A tryptophan in a loop, with a lysine on one side and a tyrosine on the other, is the landmark of this binding site. The target is a ubiquitin-like domain-containing protein from flowering plants (Mesangiospermae), and the binder is an antibody Fv. All structures and binding effects described here come from computation, and none has been measured.

Target sequence: MIEVVLNDRLGKKVRVKCNEDDTIGDLKKLVAAQTGTRADKIRIQKWYTIYKDHITLKDYEIHDGMGLELYYN

Starting design: VH: QVQLVQSGAEVKKPGASVKVSCKAFGYTFTKSNIHWVRQAPGQGLEWVGWILTENGKTNYAQKFQGRVTMTRDTSISTAYMELSRLRSDDTAVYYCARLRRLNFRLDIWGQGTMVTVSS VL: DIQMTQSPSSVSASVGDRVTIACRASESVYGDLNWYQQRPGKAPQLLIYAARRLQSGVPSRFSGSGSGTDFTLTINSLQPEDFATYYCQQTDSQHLTFGGGTKLEIK

Predicted complex (target, then binder):
């Protein structure tokens, strides 16, 4: 169980508890439930890496406390 | 063996430019990015900027905007940093370092290039 | 840019001592903090990433802790080779910033 922090373009922070074995797609569903948005309208990235839905947090080396960038399409 | 090898020391006069090279060995150059960090004598580390080796996109510290240009030549696995309009407070050791795309850490550093700017 | 403040700026210690070095960020960097060691005349070397994870090959006497704005590097049972300067560095912003350094000197 880890917690990640997603920051949108307006400075709003979304803190999400998840598992390292979750996929990015699973994370998007958690974010969507928490924010009242659609998972398929969410993009998650850090710097120049756009995270793909089918890859796990563990395989991307996303760590506990990591700050991620949140965009809505 | 993974390493970054930099060009030799430079002595320049104020107002000149310097171009430092950083050649990568032992890994696929385009799968990692290059950061430049400098250190004035007796001082701490100061980030200068980065270049994405795959496409050449750059990001510079505000302090160096307009004076620094970072490039790369993927055919010879080499990154370059050019600093123009040199002044005495640009005297420093300039390092290149590899940032792996996935884990946001500078894990391999070049040996450093001393750039001395004196009248 | 995010300012990183290290304390103390220098510390004197003996072989075998336990040393703690602090790093404070001007705004939350979450867990996105690295530590580097620089021996005199050498390039920096990565010690710790993601606040608490040891880089491969780093002795277990080094540890990192903290999150948000306050971070700590701890060195247990100092060895002669540990006398160096230590830098923290945030990776939350693409505009990377380093702390001012902590010089660890032999007493």
């Amino acid at each position: 169980m880890i917690e990640v922090v997603l920051n949108d373009r307006l400075g709003k922070k979304v803190r999400v508890k998840c598992n390292e074995d979750d996929t990015i797609g699973d994370l998007k569903k958690l974010v969507a439930a928490q924010t009242g948005t659609r998972a398929d309208k969410i993009r998650i990235q850090k710097w120049y890496t756009i995270y793909k839905d089918h890859i796990t947090l563990k395989d991307y080396e996303i760590h506990d406390g990591m700050g991620l960038e949140l965009y809505y399409n | 063996q993974v390493q970054l090898v930099q060009s030799g020391a430079e002595v320049k006069k104020p107002g000149a430019s310097v171009k430092v090279s950083c050649k990568a060995f032992g890994y696929t150059f385009t799968k990692s990015n290059i950061h430049w960090v400098r250190q004035a004598p007796g001082q701490g580390l100061e980030w200068v900027g980065w270049i994405l080796t795959e496409n050449g996109k750059t990001n510079y510290a505000q302090k160096f905007q307009g004076r620094v240009t970072m490039t790369r030549d993927t055919s010879i696995s080499t990154a370059y940093m050019e600093l123009s309009r040199l002044r005495s407070d640009d005297t420093a050791v300039y390092y290149c370092a590899r940032l792996r795309r996935l884990n946001f850490r500078l894990d391999i550093w070049g040996q450093g290039t001393m750039v001395t700017v004196s009248s | 840019d995010i300012q990183m403040t290290q304390s103390p700026s220098s510390v004197s210690a003996s072989v075998g001592d336990r040393v703690t070095i602090a790093c404070r960020a001007s705004e939350s960097v979450y867990g996105d903090l690295n530590w580097y060691q620089q021996r005199p005349g050498k390039a920096p070397q990565l010690l710790i990433y993601a606040a608490r994870r040891l880089q491969s090959g780093v002795p277990s006497r080094f540890s990192g802790s903290g999150s948000g704005t306050d971070f700590t590097l701890t060195i247990n049972s100092l060895q002669p080779e540990d006398f160096a300067t230590y830098y923290c560095q945030q990776t939350d912003s693409q505009h990377l910033t380093f702390g001012g350094g902590t010089k660890l000197e032999i007493k």

Numbering runs sequentially along each chain. Binder residues are marked heavy or light, and unmarked residues belong to the target. At the start, both CDR3 loops surround Trp47, CDR-H1 and CDR-H2 meet Tyr48, and CDR-L1 lies along the stretch from His63 to Gly67. Each candidate is made from, and compared with, the best design so far, called the incumbent.

## Candidate 1: heavy p.Asn103Asp

Heavy Asn103, in CDR-H3, hydrogen-bonds to Glu61. Replacing it with aspartate is expected to hurt. The new residue cannot be placed reliably, but a likely cause is repulsion between its negative charge and that of the glutamate. The starting design remains the incumbent.

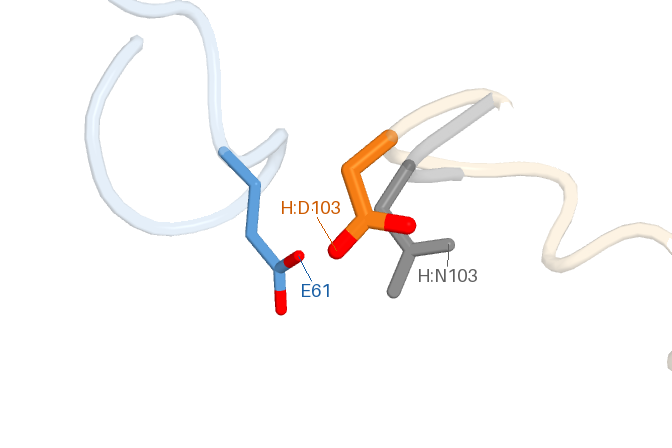
Heavy p.Asn103Asp beside Glu61, with the old side chain in gray, the new one in orange and the target in blue. Only one of the repeated predictions is pictured each time, with dashes for its possible hydrogen bonds; only those that persist from model to model count as bonds in the text.

## Candidate 2: heavy p.Leu52Ile

In CDR-H2, heavy Leu52 rests against Tyr48. With isoleucine, predicted binding is essentially unchanged, and leucine stays. Isoleucine touches the same tyrosine, which suggests that either aliphatic shape of this size will serve.

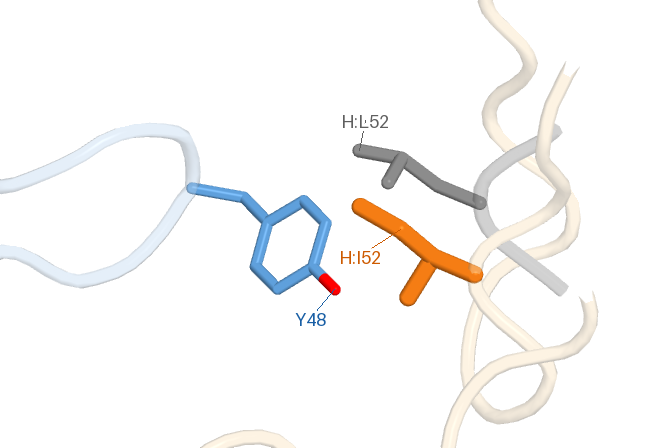
Heavy p.Leu52Ile next to target Tyr48.

## Candidate 3: light p.Leu96Phe

Light Leu96, one of the CDR-L3 residues against Trp47, becomes phenylalanine. This candidate is a far poorer predicted binder and is dropped. Its contacts are uncertain. Both side chains are hydrophobic, so the trouble is probably shape: a larger, rigid ring may not fit beside the tryptophan.

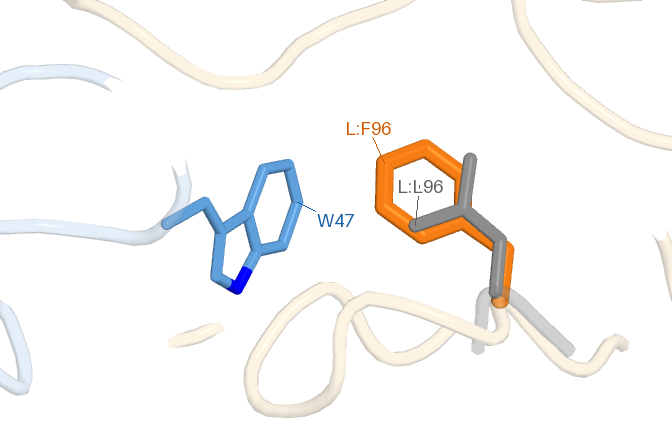
Light p.Leu96Phe with target Trp47.

## Candidate 4: light p.Thr91Leu

Light Thr91, also in CDR-L3, lies against Trp47 and hydrogen-bonds through its backbone to Lys46. With leucine here, the modelled interaction gets weaker, so threonine stays. No dependable geometry emerges. Leucine reaches farther and branches farther from the backbone, which may crowd its neighbours.

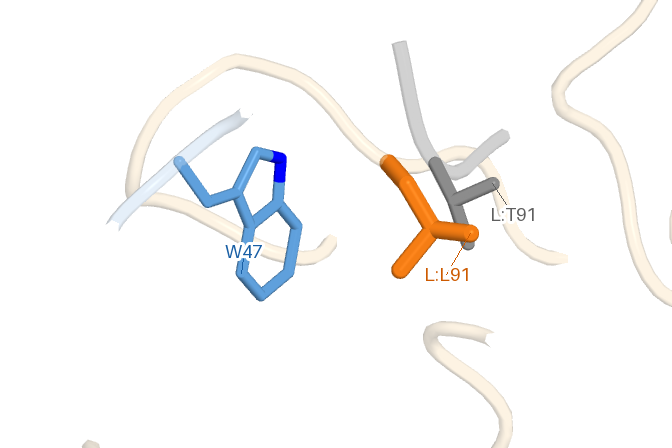
Light p.Thr91Leu beside target Trp47.

## Candidate 5: heavy p.Arg101Thr

Heavy Arg101 of CDR-H3 only grazes Tyr48 and Thr49. Threonine leaves predicted binding about the same and is not adopted. It keeps a faint contact with Thr49, while heavy Asn33 loses its hydrogen bond to Tyr48. Neither that bond nor the arginine's charge appears to contribute much.

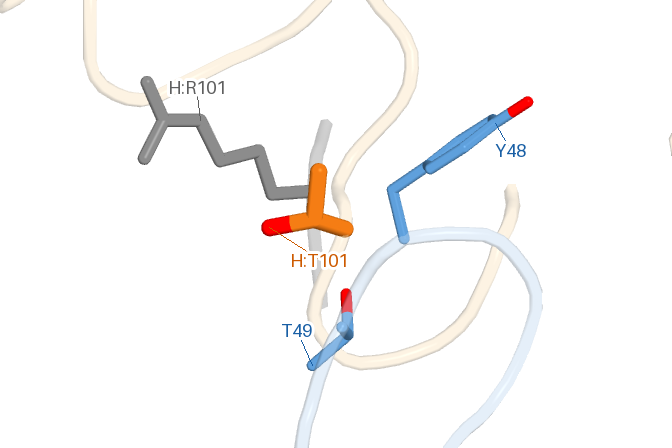
Heavy p.Arg101Thr near target Tyr48 and Thr49.

## Candidate 6: heavy p.Leu99Asp

This substitution puts aspartate in place of heavy Leu99, a CDR-H3 contact of Trp47. It is predicted to destabilize the complex greatly, and leucine is retained. The aspartate's position is unclear, but it plausibly pays twice, giving up hydrophobic contact and bringing a charge to a spot with little access to water.

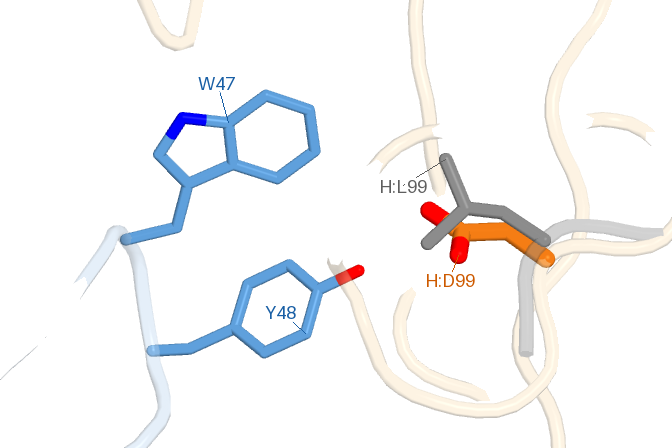
Heavy p.Leu99Asp, overlaid on the incumbent's pose, with target Trp47 and Tyr48.

## Candidate 7: heavy p.Leu52Tyr

Heavy Leu52, against Tyr48, now becomes a tyrosine itself. Predicted binding is reduced, and the incumbent stands. The model offers no trustworthy placement for the ring. Since isoleucine is tolerated here, excess bulk is a reasonable explanation.

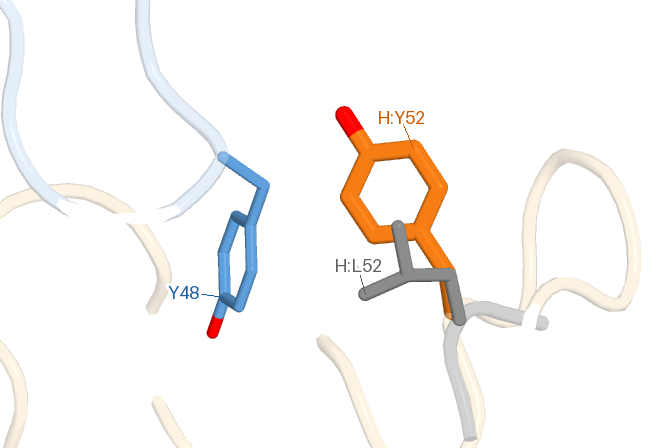
Heavy p.Leu52Tyr alongside target Tyr48.

## Candidate 8: light p.Gly31Ala

Light Gly31, in CDR-L1, forms a backbone-to-backbone hydrogen bond with Gly65. Changing it to alanine is expected to help, and this candidate becomes the incumbent.

Alanine keeps that bond, nestles against Gly65 and adds a backbone hydrogen bond to His63. Elsewhere, light Thr91 gains a backbone hydrogen bond to Trp47 and light Asp92 a salt bridge with Lys46, while heavy Asn33 loses its packing against Tyr48. The methyl group probably fills a small gap, and it may also steady the loop, because alanine allows fewer backbone conformations than glycine.

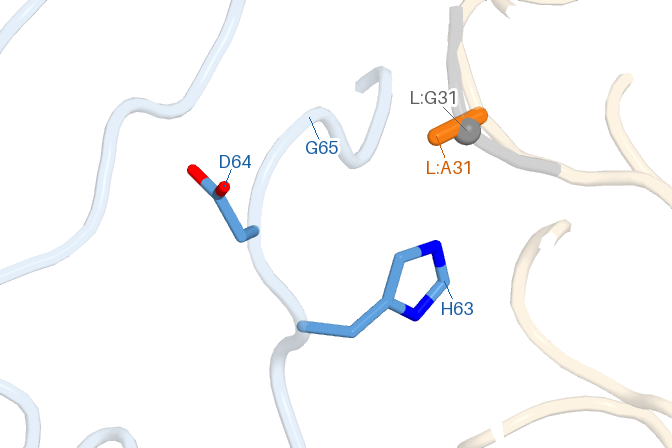
Light p.Gly31Ala with target His63, Asp64 and Gly65.

## Candidate 9: heavy p.Phe104Tyr

The ring of heavy Phe104, in CDR-H3, touches Lys46, Trp47 and Met66. Tyrosine makes no appreciable difference to predicted binding and is not carried forward. It preserves the packing and hydrogen-bonds to the Lys46 backbone, but the newly gained bonds of light Thr91 and light Asp92 disappear. Gain and loss may cancel.

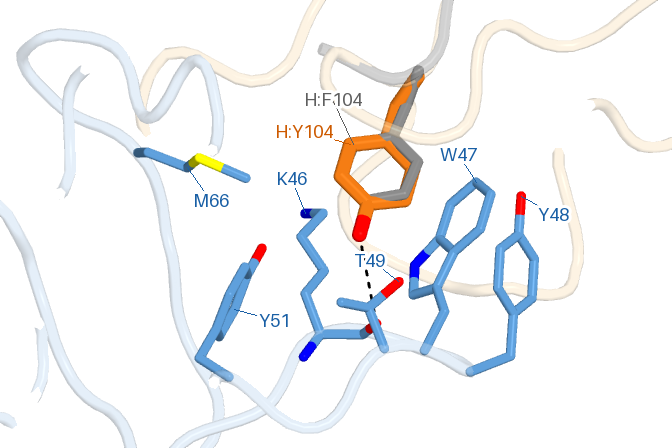
Heavy p.Phe104Tyr among target residues including Lys46, Trp47 and Met66.

## Candidate 10: light p.Thr91Arg

In the incumbent, light Thr91 both packs against Trp47 and bonds to it through the backbone. With arginine, the modelled interaction gets much weaker, and the substitution is discarded. Its contacts cannot be assigned with confidence. Arginine may worsen the crowding suspected for leucine, while adding positive charge near Lys46.

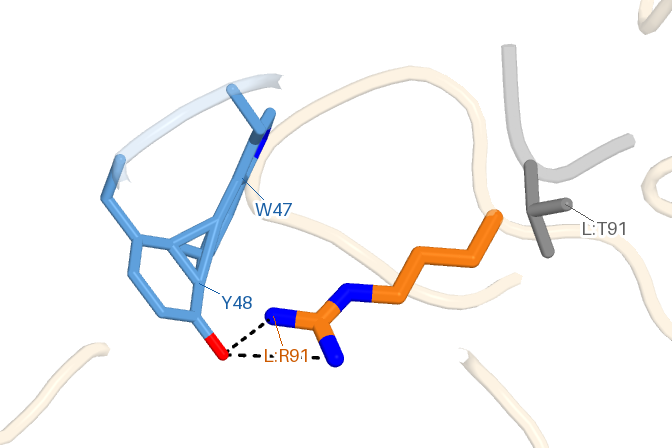
Light p.Thr91Arg beside target Trp47 and Tyr48.

## Candidate 11: light p.Asp32Leu

Light Asp32, in CDR-L1, forms a salt bridge with Lys46, hydrogen-bonds to His63 and the Gly67 backbone, and touches Met66. The leucine version is a poorer predicted binder, so aspartate stays.

Leucine retains only the Met66 contact, and light Ala50 parts from His63. Hydrogen bonds appear from light Arg53 to His63 and from the light Asp92 backbone to Lys46, and heavy Asn33 packs against Tyr48 again. These apparently cannot replace a carboxylate with well-matched polar partners.

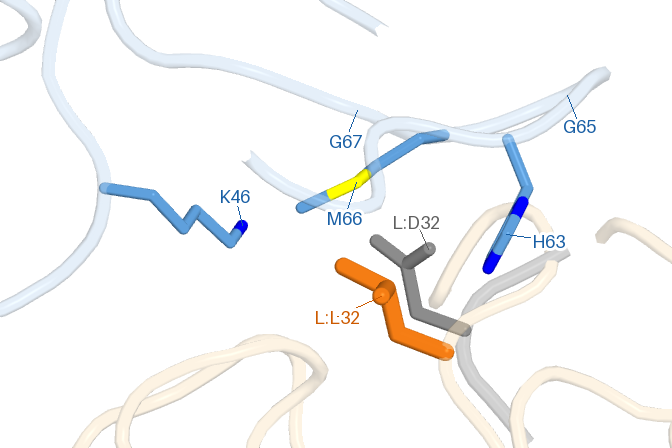
Light p.Asp32Leu with target Lys46, His63, Gly65, Met66 and Gly67.

## Candidate 12: light p.Asp92Leu

Light Asp92, in CDR-L3, forms a salt bridge with Lys46 and a backbone hydrogen bond to Trp47. Leucine here is predicted to stabilize the complex, and it joins light Ala31 in the incumbent.

The salt bridge goes, but the backbone bond survives, leucine settles against Gly67, and light Tyr30 gains packing against Asn7. Lys46 already has light Asp32 as a partner, so nonpolar contact may be worth more than a second acid. The same substitution can thus have opposite effects at two positions facing one lysine.

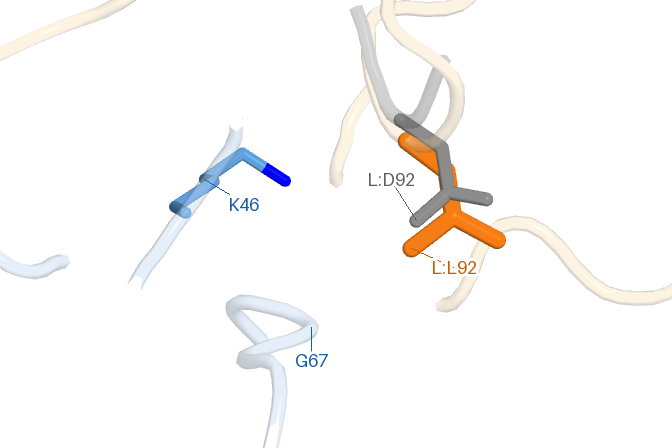
Light p.Asp92Leu near target Lys46 and Gly67.

## Candidate 13: light p.Tyr30Gly

Light Tyr30 of CDR-L1 spreads over Val5, Asn7, Lys13 and Gly67 and hydrogen-bonds to Asn7. Cutting it back to glycine leaves predicted binding roughly unchanged, and the incumbent keeps tyrosine. Glycine merely brushes Gly65, heavy Asn103 loses packing against Glu61, and light Asp32 loses its bond to His63. The contacts do not explain why these losses cost so little.

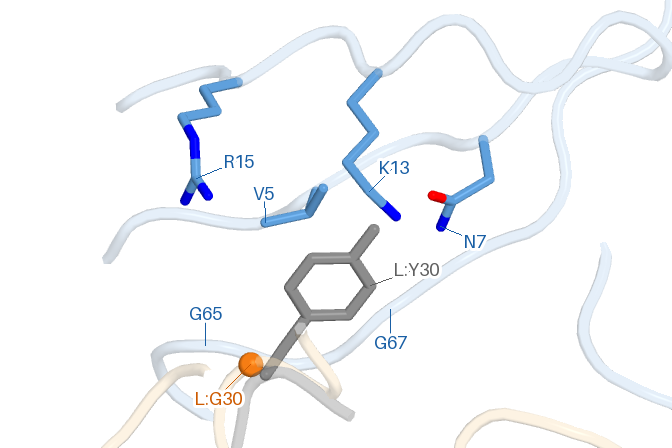
Light p.Tyr30Gly with target residues including Val5, Asn7, Lys13 and Gly67.

## Candidate 14: light p.Ala31Ile

Light Ala31 sits against Gly65, bonded to it backbone to backbone. Isoleucine is expected to hurt badly, and alanine is kept.

The larger residue touches His63, Gly65 and Met66 but loses the backbone bond, and light Asp32 loses its hydrogen bonds to His63 and Gly67. At His63, light Arg53 gains packing and a hydrogen bond as light Ala50 loses contact. A space that accepts a methyl group seems too tight for isoleucine, which may push the loop off its polar partners.

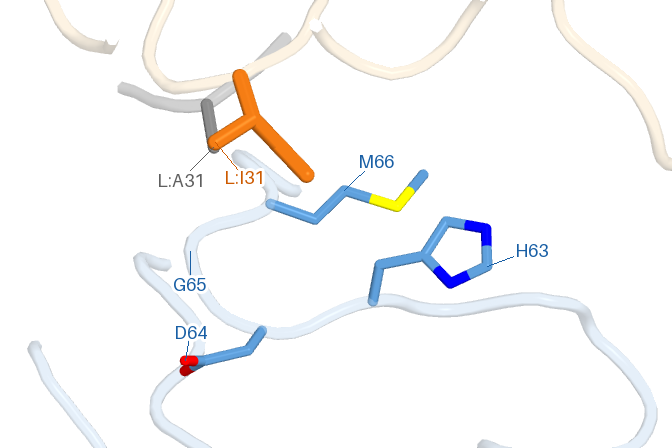
Light p.Ala31Ile beside target His63, Asp64, Gly65 and Met66.

## Candidate 15: heavy p.Asn33Pro

Heavy Asn33, in CDR-H1, touches Tyr48 and hydrogen-bonds to it. With proline, predicted binding is improved, making this the new incumbent.

Proline keeps the packing, and heavy His35 now supplies a hydrogen bond to Tyr48. Heavy Leu99 also reaches that tyrosine, and heavy Asn103 gains a bond to the Glu61 backbone. Proline's rigid, nonpolar ring may seat Tyr48 better among its neighbours.

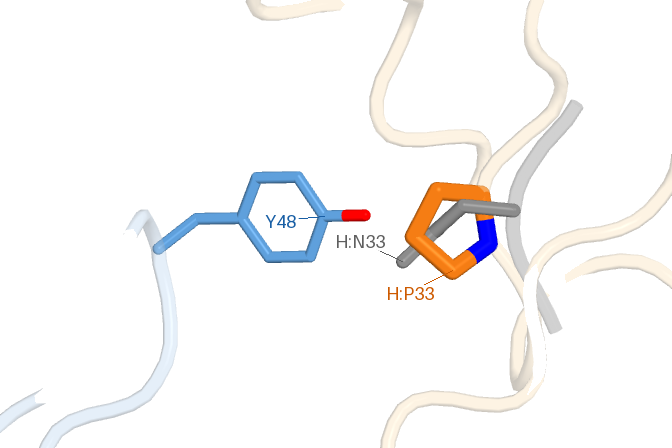
Heavy p.Asn33Pro next to target Tyr48.

## Candidate 16: heavy p.Asn103Ser

Heavy Asn103 now hydrogen-bonds to His63 and to both the side chain and backbone of Glu61. Serine gives a comparable predicted binder and is not adopted. It scarcely reaches Glu61, and heavy His35 loses its bond to Tyr48, but heavy Arg101 gains hydrogen bonds to Thr49 and the Tyr48 backbone, perhaps in compensation. Given the aspartate result, avoiding negative charge here seems to matter more than keeping asparagine's bonds.

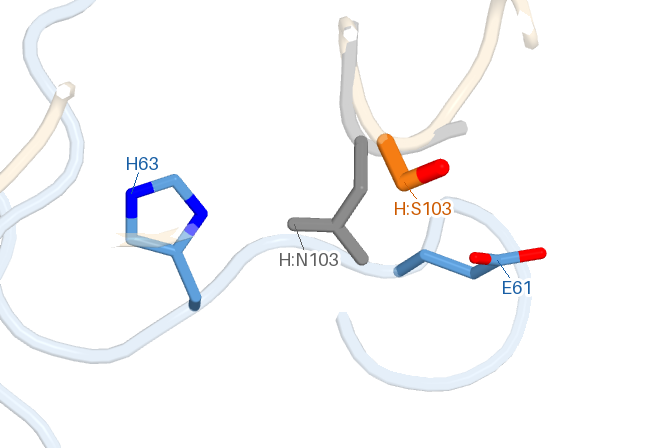
Heavy p.Asn103Ser with target Glu61 and His63.

## Candidate 17: light p.Thr91Ile

Light Thr91 rests on Trp47, with backbone hydrogen bonds to Lys46 and Trp47. With isoleucine, the modelled interaction holds about steady, so threonine stays.

Isoleucine keeps the packing and the Lys46 bond but not the bond to Trp47. Light Tyr30 gains contact with Gly65, and light Arg53 loses contact with His63. Unlike leucine and arginine, isoleucine shares threonine's branching at the beta carbon, so shape may matter more than polarity, although these substitutions are made in different incumbents.

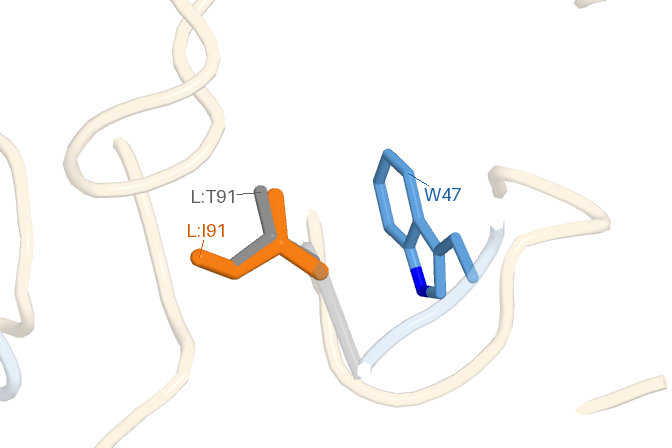
Light p.Thr91Ile beside target Trp47.

## The final design

Candidate 15 is the best overall and a far better predicted binder than the start. It carries heavy p.Asn33Pro and light p.Gly31Ala/p.Asp92Leu.

Final sequence: VH: QVQLVQSGAEVKKPGASVKVSCKAFGYTFTKSPIHWVRQAPGQGLEWVGWILTENGKTNYAQKFQGRVTMTRDTSISTAYMELSRLRSDDTAVYYCARLRRLNFRLDIWGQGTMVTVSS VL: DIQMTQSPSSVSASVGDRVTIACRASESVYADLNWYQQRPGKAPQLLIYAARRLQSGVPSRFSGSGSGTDFTLTINSLQPEDFATYYCQQTLSQHLTFGGGTKLEIK

Its interface is modelled with confidence and also includes salt bridges from heavy Arg105 to Glu61 and from light Arg52 to Asp64, which no candidate tests.

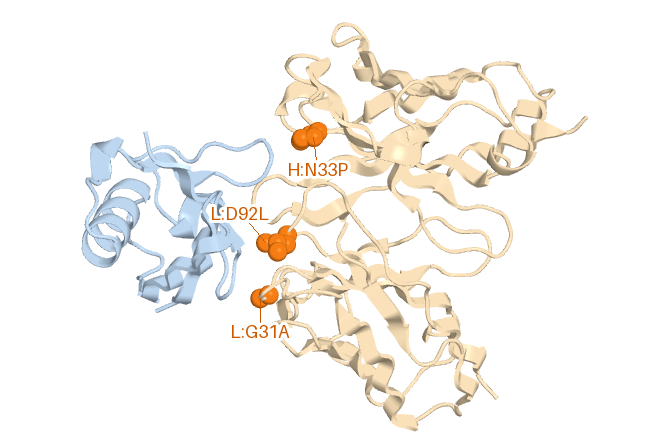
The final complex, with the target in pale blue, the binder in pale orange and side chains that differ from the start as orange spheres.

## What this target wants

The predictions favor a close, mostly nonpolar fit around Trp47 and Tyr48. For Trp47, that means leucine at heavy 99 and light 96, phenylalanine or tyrosine at heavy 104, and a beta-branched residue at light 91. For Tyr48, it means proline at heavy 33 and leucine or isoleucine at heavy 52.

Around Lys46 and the stretch from His63 to Gly67, they favor aspartate at light 32, alanine at light 31 and leucine at light 92. Light 30, heavy 101 and heavy 103 each tolerate a smaller neutral residue.

The changes to avoid, according to the predictions, are added bulk at light 31, light 96 or heavy 52, leucine or arginine at light 91, negative charge at heavy 99 or heavy 103, and loss of the carboxylate at light 32.